# Mutations in an antibody Fv modelled against a MoaD/ThiS family protein

## The starting complex

The starting design was an antibody Fv directed at a MoaD/ThiS family protein from Anaerolineaceae. All structures and binding effects described here were predicted by computation, and none was measured in a laboratory.

Target sequence: MDTIHIKVEFSGLSRILAGANDMQLSISPHETYTDVIRHVAEKYPTLIGNVIDKNKNSLFPSNIFSRDGKTVVQPEQMNDIPRDGETLILLSLLAGG

Starting design: VH: QVQLQESGPGLVKPSETLSLTCTVSGGFDDFFNESWIRQPPGKGLEWIGYIGPLRSIFYNPSLKSRVTISVDTSKKQFSLKLSSVTAADTAVYYCARERFEISDENGLIWGQGTMVTVSS VL: QSALTQPASVSGSPGQSITISCTGTSSDVAGIYLVSWYQQHPGKAPKFMIYDLKKRPSGVSNRFSGSKSGNTASLTISGLQAEDEADYYCSSLTENDTWAFGGGTKLTVL

A model of the two together, with the target as the first chain:
């Protein structure tokens, strides 16, 4: 199987703006976490400018990907290839303060 | 429960650097961000800046040229430096921690605040 | 000028309900997505009252409720009591990942 299957779950601001709880995503084995951001932005353009940078290649600092709810994708890992079957949770800050 | 405590000099001379430290009892991880907020006497609240969950730092644009926020994980502290202060920088300074929506129990936590007066 | 507009003051009598508004001031503001409300008594740190538009932290009375309509968030205090007299601030994420506070509303209980 040459395709990687992941789920992106939305929480906080990203869930409100996407109007969805999650998306299923199939990517090529050459695509990275940065490419996942682009795919999410293409499906949910309302995320651009609030959660996802307008170049569709990074998250605004108030937002992170959590891998399976256990670890955070670090900046130096954004060019890594996601693991098949991963759940990425797009977490946004709850409040200003 | 996490507690935040501001510390630093209460009086700073004009043109000098205001330096504050916030001690966070629970330490740091990737699911919180840490903020500095201030309130001039009799006025509203103003964001100064924060360190995000990926160690990225965002500053209020009106203060960006004068502000540095940093973290010392071994001391469980994050710090604020505000350079070239004037009387307009007199305020109560708060540190705060904001929780990502992973748990139902935790919300925003503020320190007690510390008054900093800029005066000759 | 704040990106979030609140009335400067509101007043009510004990037992009444009052509402404090918080409105985004332009189409360039990302709107009011994740609004929080803070209560501040004189000389005290702000107290977190409402997060995620309408959720209450543990220990906050159910007399406090939050809502949103369009680009305006509202804090409603029912059964107004003397201790509710305080300053109230809204806060939200604005454009370019900038957090903003409203200008604050002084609540007077008559």
């Amino acid at each position: 199987m040459d395709t990687i299957h992941i789920k992106v779950e939305f929480s906080g601001l990203s869930r409100i703006l996407a109007g969805a709880n999650d998306m299923q995503l199939s990517i090529s084995p050459h695509e990275t976490y940065t490419d996942v951001i682009r795919h999410v932005a293409e499906k949910y353009p309302t995320l651009i400018g609030n959660v996802i940078d307008k170049n569709k290649n990074s998250l605004f600092p108030s937002n992170i990907f959590s891998r399976d709810g256990k670890t955070v994708v670090q900046p130096e890992q954004m060019n890594d290839i996601p693991r098949d079957g991963e759940t990425l949770i797009l977490l946004s800050l709850l409040a200003g303060g | 429960q996490v507690q935040l405590q501001e510390s630093g000099p209460g009086l700073v001379k004009p043109s000098e650097t205001l330096s504050l430290t916030c001690t966070v009892s629970g330490g740091f991880d990737d699911f919180f961000n840490e903020s500095w907020i201030r309130q001039p006497p009799g006025k509203g609240l103003e964001w100064i800046g924060y360190i995000g969950p990926l160690r990225s730092i965002f500053y209020n644009p009106s203060l960006k040229s004068r502000v540095t926020i940093s973290v010392d994980t071994s001391k469980k502290q994050f710090s604020l430096k505000l350079s070239s202060v004037t009387a307009a920088d007199t305020a109560v300074y708060y540190c705060a921690r904001e929780r990502f929506e992973i748990s139902d129990e935790n919300g925003l936590i503020w320190g007690q605040g510390t008054m900093v007066t800029v005066s000759s | 000028q704040s990106a979030l507009t609140q009335p400067a003051s509101v007043s009510g009598s004990p037992g009444q309900s009052i509402t404090i508004s918080c409105t985004g001031t332009s189409s360039d503001v990302a709107g009011i997505y994740l609004v929080s409300w803070y209560q501040q008594h004189p000389g005290k740190a702000p107290k977190f009252m409402i997060y995620d538009l309408k959720k209450r932290p543990s220990g906050v009375s159910n007399r406090f409720s939050g809502s949103k309509s369009g680009n305006t968030a509202s804090l409603t205090i029912s059964g107004l009591q003397a201790e509710d007299e305080a300053d109230y601030y809204c806060s939200s994420l604005t454009e370019n990942d900038t957090w903003a506070f409203g200008g604050g509303t002084k609540l007077t209980v008559l």

Residues are numbered sequentially along each chain, not by an antibody numbering scheme. Binder residues are marked heavy or light.

The target's C-terminal tail, L93 to G97, lay between the two chains, meeting heavy S35, W47 and E98 and light W99. Heavy F31, L54 and F100 covered a hydrophobic patch formed by target I64, V72 and L91. Light D97 sat against the target's F60–S62 loop, while light Y33 and L34 reached the helix bearing target L13 and L17.

## The hydrophobic patch and nearby binder loops

Trial 1 combined heavy F100I, heavy S56T and light Y33D. Heavy F100 had rested on target S62, I64, L91 and L93, heavy S56 on target P61, and light Y33 on target L17. Against the running best, here the starting design, the set was predicted to leave a poorer binder. The complex could not be placed reliably, so no new contacts could be read. Removing aromatic rings from nonpolar surfaces was a plausible cause, although no mutation was isolated.

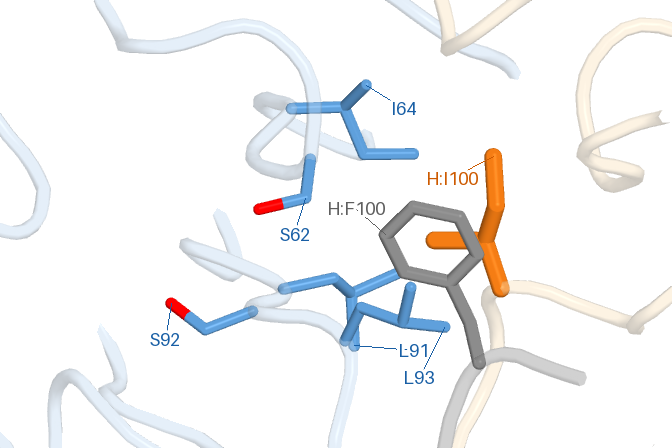
Heavy F100I with target S62, I64, L91, S92 and L93; in close-ups the old side chain is gray, the new one orange and target residues blue. These views use one predicted model apiece and draw its polar contacts as dashes; some don't hold up in repeat predictions, and the text doesn't count them.

Trial 2 made heavy F31N, replacing a ring that lay against target I64, V72 and L91. Following this mutation, the Fv was predicted to bind more weakly. Its position on the target was again uncertain. A small polar amide was probably a poor substitute for phenylalanine on these aliphatic side chains.

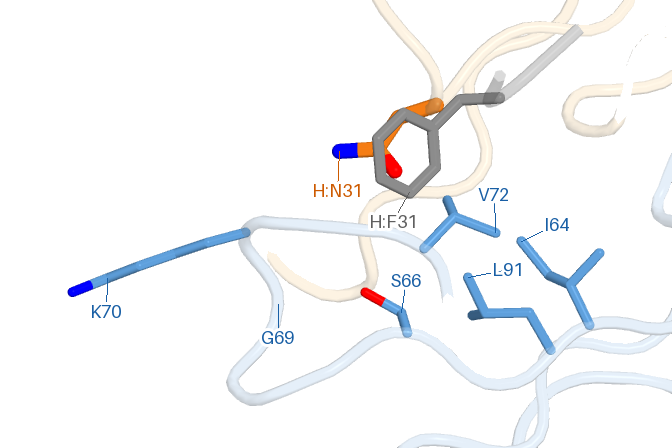
Heavy F31N with target I64, S66, G69, K70, V72 and L91.

Trial 3 introduced heavy F32Y, heavy S103A and light G31H, all at positions without persistent target contact. Following these mutations, predicted binding was enhanced, and the design became the running best. The new side chains also stayed off the target, but heavy Y50 now touched target G97 and light W99 hydrogen-bonded to target S62. The benefit may have come indirectly through loop shape, and could not be assigned to any one mutation.

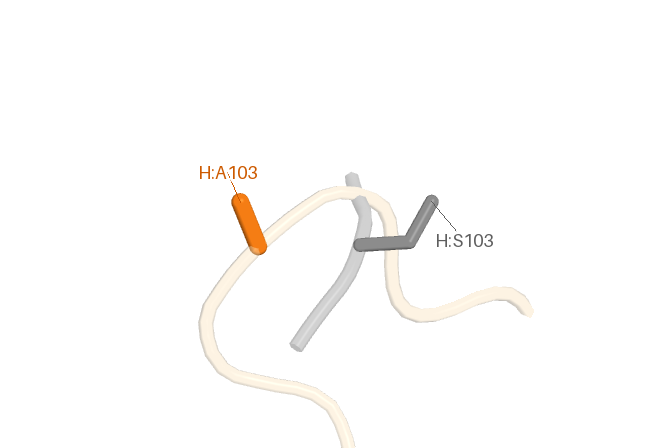
Heavy S103A, with no target residue near enough to be drawn.

## The light-chain edges of the interface

Trial 4 made light D97S. The aspartate had lain along target F60, P61 and S62, hydrogen-bonding to both the backbone and side chain of S62. Applied to the running best, the mutation yielded a looser binder in the prediction. Serine only grazed target N50, F60, S62 and N63, and heavy E98 lost its hold on target L94. A short hydroxyl apparently could not reproduce the carboxylate's reach and hydrogen bonding.

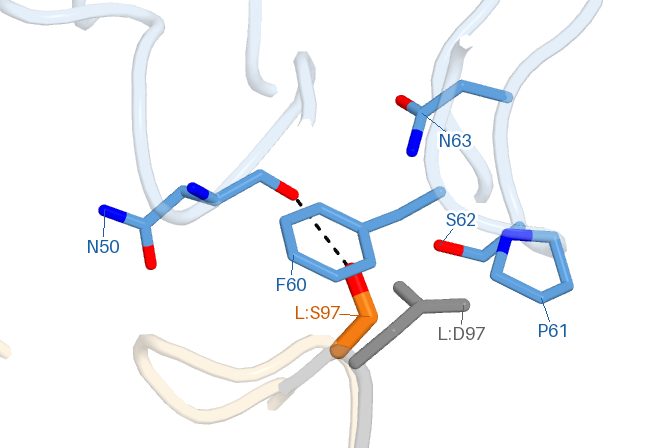
Light D97S with target N50, F60, P61, S62 and N63.

Trial 5 tested light A30V, where alanine had made no lasting contact with the target. Against the running best, it was predicted to leave a poorer binder. Valine brushed target L17, while the hydrogen bonds from heavy E98 to the target G96 backbone and from light W99 to target S62 disappeared. Added bulk at the rim may have disturbed the fit farther in.

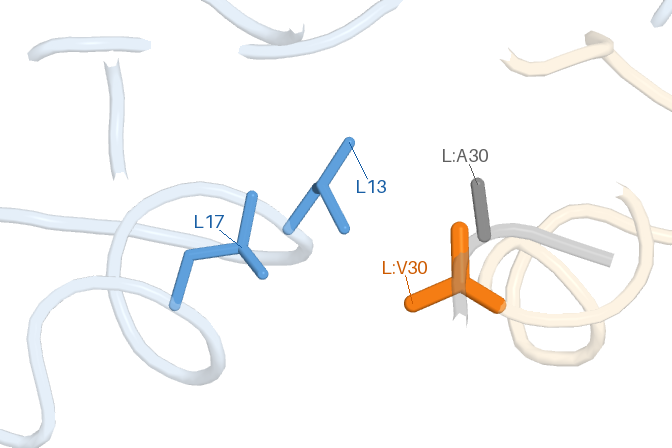
Light A30V with target L13 and L17, the old binder overlaid on the new pose.

Trial 6 made light D97V, again replacing the aspartate that bonded to target S62. Following this mutation, the Fv was expected to bind more weakly. Valine kept no stable target contact, and heavy S56 and light W99 also let go of the target's P61–S62 segment. Together with the serine result, this suggested that the carboxylate helped secure the whole loop.

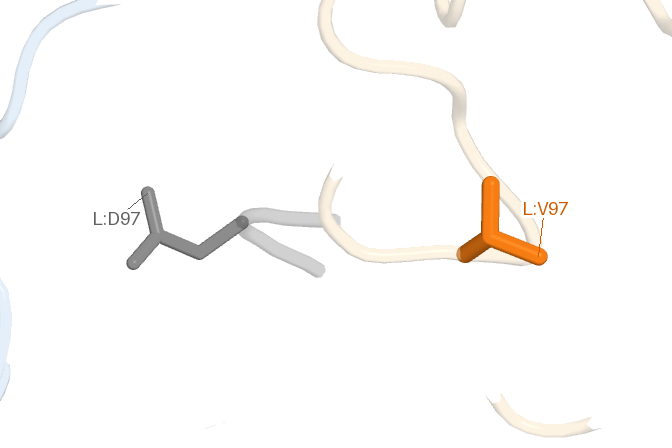
Light D97V, the old binder overlaid on the new pose, with no target residue near enough to be drawn.

## Around the target's C-terminal tail

Trial 7 made heavy N33A. In the running best, the asparagine touched target L93 and hydrogen-bonded to the backbone of target G97. Following the mutation, computed binding was enhanced, and it was carried forward. Alanine retained the L93 contact, and heavy S35 took up hydrogen bonding to G97. Heavy Y50 moved from G97 to target P61 and bonded to the target S62 backbone. The smaller side chain probably let its neighbors settle more favorably, offsetting the lost bond.

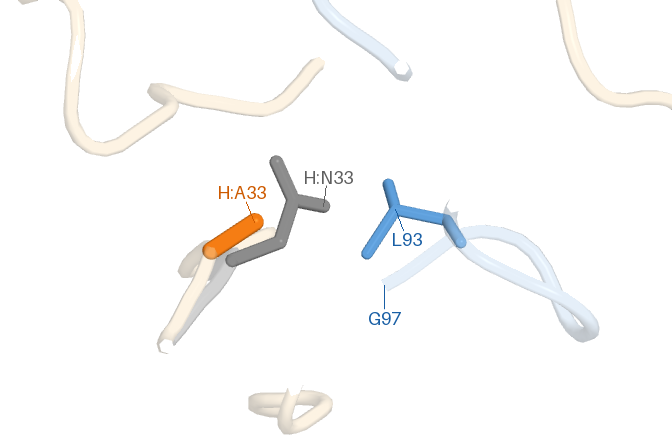
Heavy N33A with target L93 and G97.

Trial 8 tested light W99S. The tryptophan had stretched along target L93 to G96 and hydrogen-bonded to target S62. Applied to the running best, the mutation yielded what was modelled as a looser binder. Serine bonded to the target G96 backbone but lost the packing, and heavy S35 and E98 no longer packed against target G97. The broad indole likely formed a wall for the tail that a hydrogen bond could not replace.

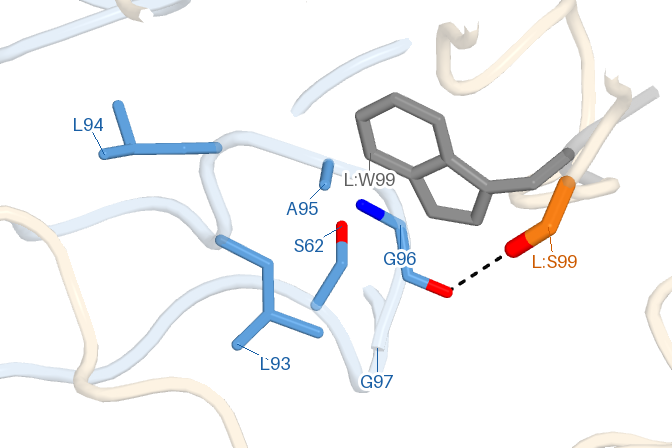
Light W99S with target S62 and L93 to G97.

Trial 9 combined heavy D30H, F31P and S35L. Heavy D30 had touched target V72 and bonded to Q74, heavy F31 had covered target I64, S66, K70 to V72 and L91, and heavy S35 had bonded to target G97. Against the running best, the set was predicted to leave a poorer binder. The pose shifted, with histidine and proline lying toward target G69 and K70. Proline kept target I64 and V72 but not L91, leucine made no sustained contact, and heavy Y50 lost its bonds to target S62. Any of these losses could have contributed.

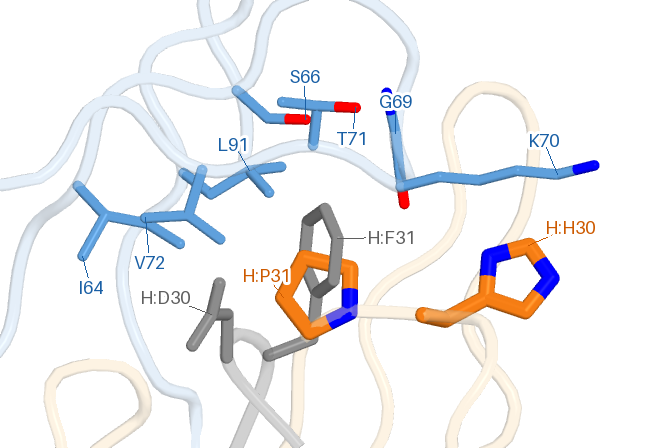
Heavy F31P and D30H with target I64, S66, G69, K70, T71, V72 and L91.

Trial 10 combined heavy S35T, light Y33I and light S36K. Heavy S35 had bonded to target G97, light Y33 had touched target I16, and light S36 had skimmed target L94 and A95. Following these mutations, the Fv was predicted to bind far more weakly. Lysine packed against L94 and A95 and bonded to the L94 backbone, and isoleucine met target L13. However, threonine did not hold G97, and light L34 lost L94. Larger side chains on both sides may have crowded the tail despite the new contacts.

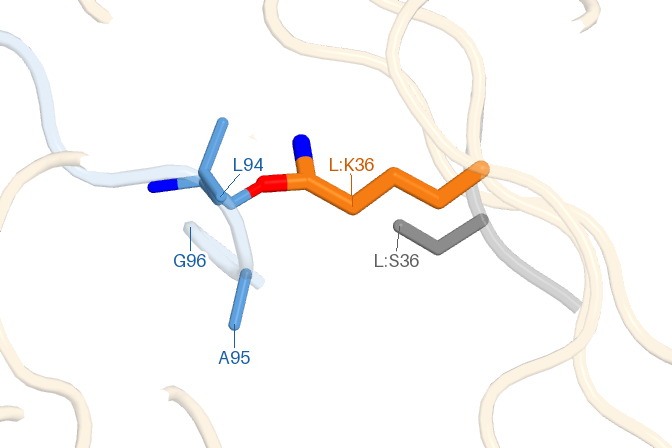
Light S36K with target L94, A95 and G96.

## CDR-L3 and the heavy-chain binding surface

Trial 11 paired light L93P with light N96T. The leucine had only grazed target L13, and the asparagine had no regular target contact. Following the pair, predicted binding was enhanced, and both mutations entered the running best. Neither new residue engaged the target. Elsewhere, heavy F58 replaced heavy Y50 against target P61, heavy I102 met target L94, and light W99 packed against target S62. A reshaped or stiffer CDR-L3 was one possible explanation, but the two mutations were not separated.

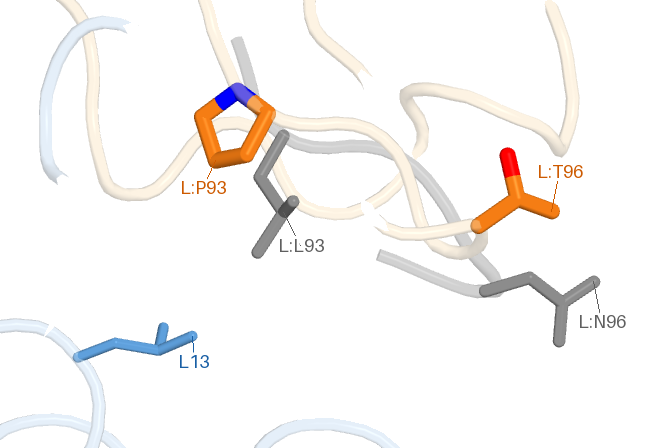
Light N96T and L93P with target L13.

Trial 12 paired heavy F100Y with light Y33T. The phenylalanine had spanned target S62 to I64 and L91 to L93, and the tyrosine had covered target L13 and L17. Applied to the running best, the pair yielded a looser binder by prediction. Heavy Y100 kept the ring's contacts and added a hydrogen bond to the target P61 backbone, while light T33 retained only L13. Uncovering L17 or burying a hydroxyl could each have been responsible.

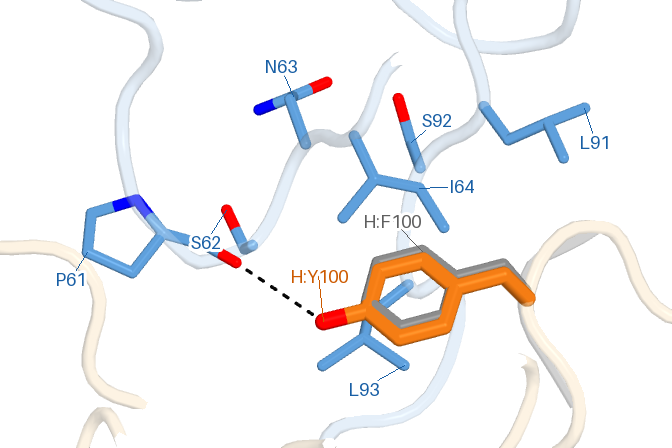
Heavy F100Y with target P61 to I64 and L91 to L93.

Trial 13 combined heavy Y50T and E98D. The tyrosine had touched target S62 and L93 and bonded to the S62 backbone, while the glutamate had bonded along the target backbone from L94 to G97. Against the running best, the pair was predicted to leave a poorer binder. Threonine scarcely reached L93, and aspartate held L94 to G96 but missed G97. Heavy W47 also lost its bond to target G96. Both replacements appeared too short, although their separate costs were unknown.

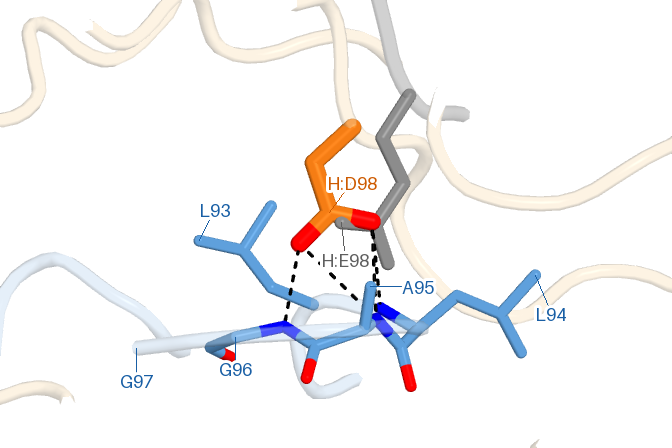
Heavy E98D with target L93 to G97.

Trial 14 combined heavy S35N and L54V. The serine had bonded to target G97, and the leucine had rested on target Q74 and P75. Following these mutations, the Fv was expected to bind far more weakly. Asparagine did not engage the target, valine kept only P75, and heavy W47 and Y50 lost their bonds to target G96 and S62, respectively. Like leucine and threonine, asparagine may have been too large for heavy position 35, but none of them was tested alone.

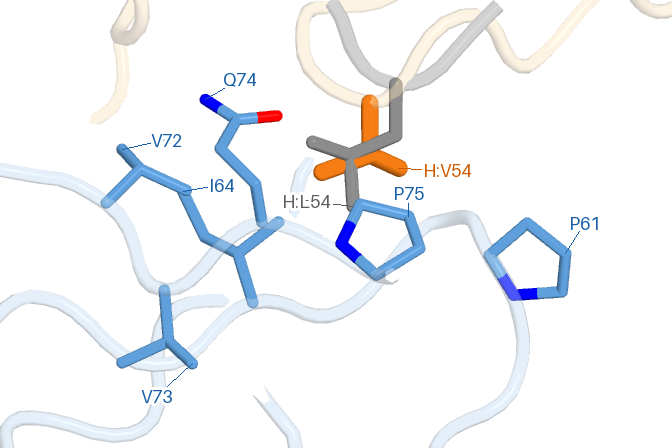
Heavy L54V with target P61, I64 and V72 to P75.

## CDR-H3 and the adjoining light framework

Trial 15 made heavy R97N, replacing an arginine in only marginal contact with target G97. Following the mutation, modelled binding was reduced. Asparagine made the same faint contact, but heavy E101 lost hydrogen bonds to target S11 and S92, and heavy D30 lost its bond to target Q74. The arginine may therefore have supported the loops from the base of CDR-H3.

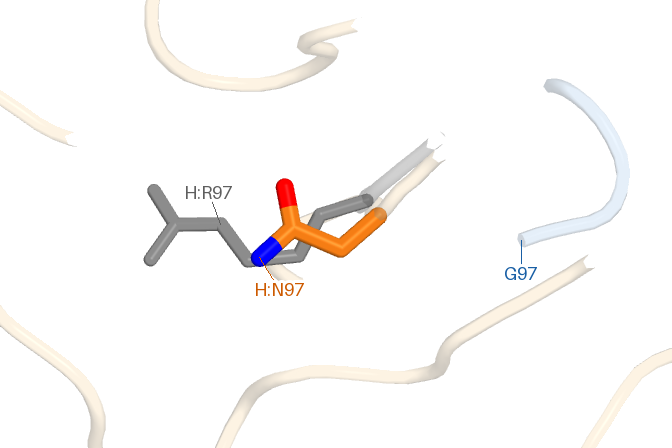
Heavy R97N with target G97.

Trial 16 tested heavy F100S, removing the ring that spanned target S62 to I64 and L91 to L93. Applied to the running best, it yielded a looser predicted binder. Serine made only glancing contact with I64 and L91 to L93. Heavy P53 and L54 closed in on target I64, evidently without compensating. This single mutation suggested that the patch needed a large side chain at this position.

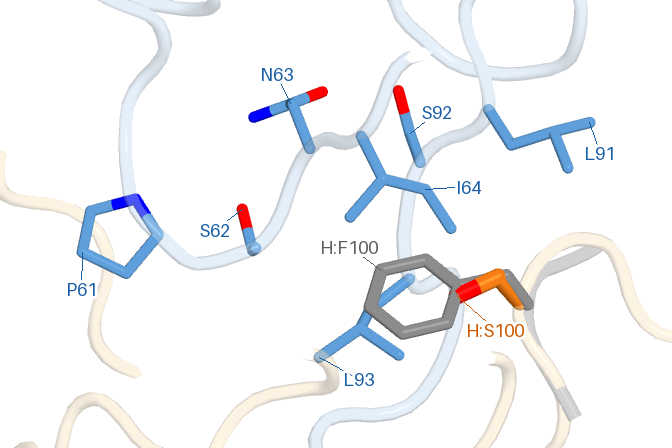
Heavy F100S with target P61 to I64 and L91 to L93.

Trial 17 made light Y51N, at a framework tyrosine that lay against target L94. Against the running best, it was predicted to leave a poorer binder. Asparagine hardly reached L94, and heavy E101 lost its bond to target S11. Heavy L108 gained contacts with the tail, but these probably did not replace the aromatic cover over the leucine.

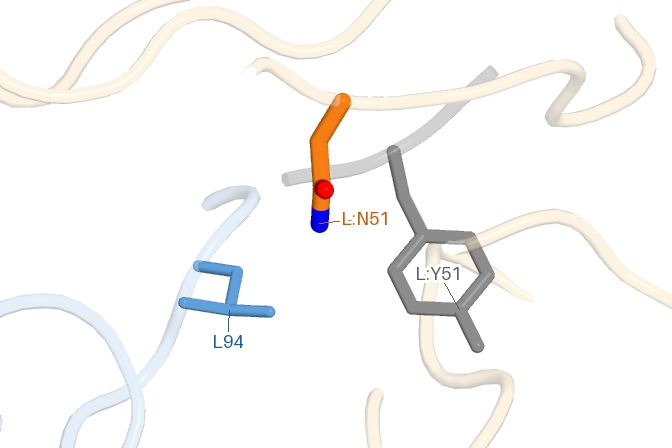
Light Y51N with target L94.

## The complete interface

The best design overall came from trial 11 and carried heavy F32Y, N33A and S103A with light G31H, L93P and N96T. It was predicted to bind far better than the start, and its interface was modelled with confidence.

Final design: VH: QVQLQESGPGLVKPSETLSLTCTVSGGFDDFYAESWIRQPPGKGLEWIGYIGPLRSIFYNPSLKSRVTISVDTSKKQFSLKLSSVTAADTAVYYCARERFEIADENGLIWGQGTMVTVSS VL: QSALTQPASVSGSPGQSITISCTGTSSDVAHIYLVSWYQQHPGKAPKFMIYDLKKRPSGVSNRFSGSKSGNTASLTISGLQAEDEADYYCSSPTETDTWAFGGGTKLTVL

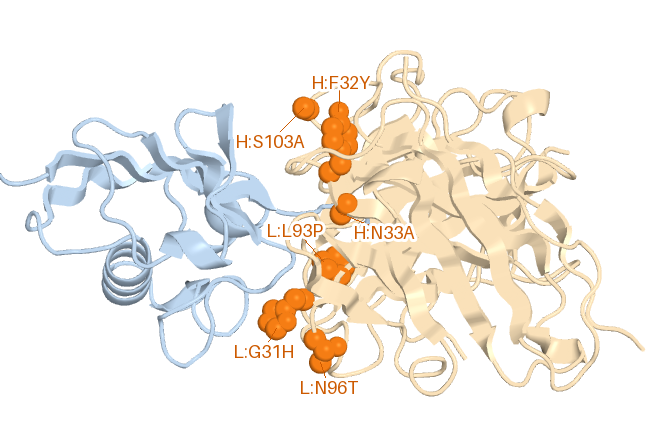
The whole final complex, with the target pale blue, the binder pale orange and side chains that differ from the start shown as orange spheres.

The predictions favored phenylalanines at heavy 31 and 100 over the target's I64, V72 and L91 patch, and aromatic walls along its tail from light W99 and Y51. They favored aspartate at light 97 for target S62, and alanine over asparagine at heavy 33. Combined mutations gave less direct support to a small serine at heavy 35 and a long carboxylate at heavy 98 for the tail backbone, with tyrosines at heavy 50 and light 33.

The changes to avoid were shrinking the aromatic anchors, crowding the tail, enlarging light A30, and removing the apparent support of heavy R97. Predicted gains came instead from positions beside or behind the main contacts, leaving the anchoring side chains in place.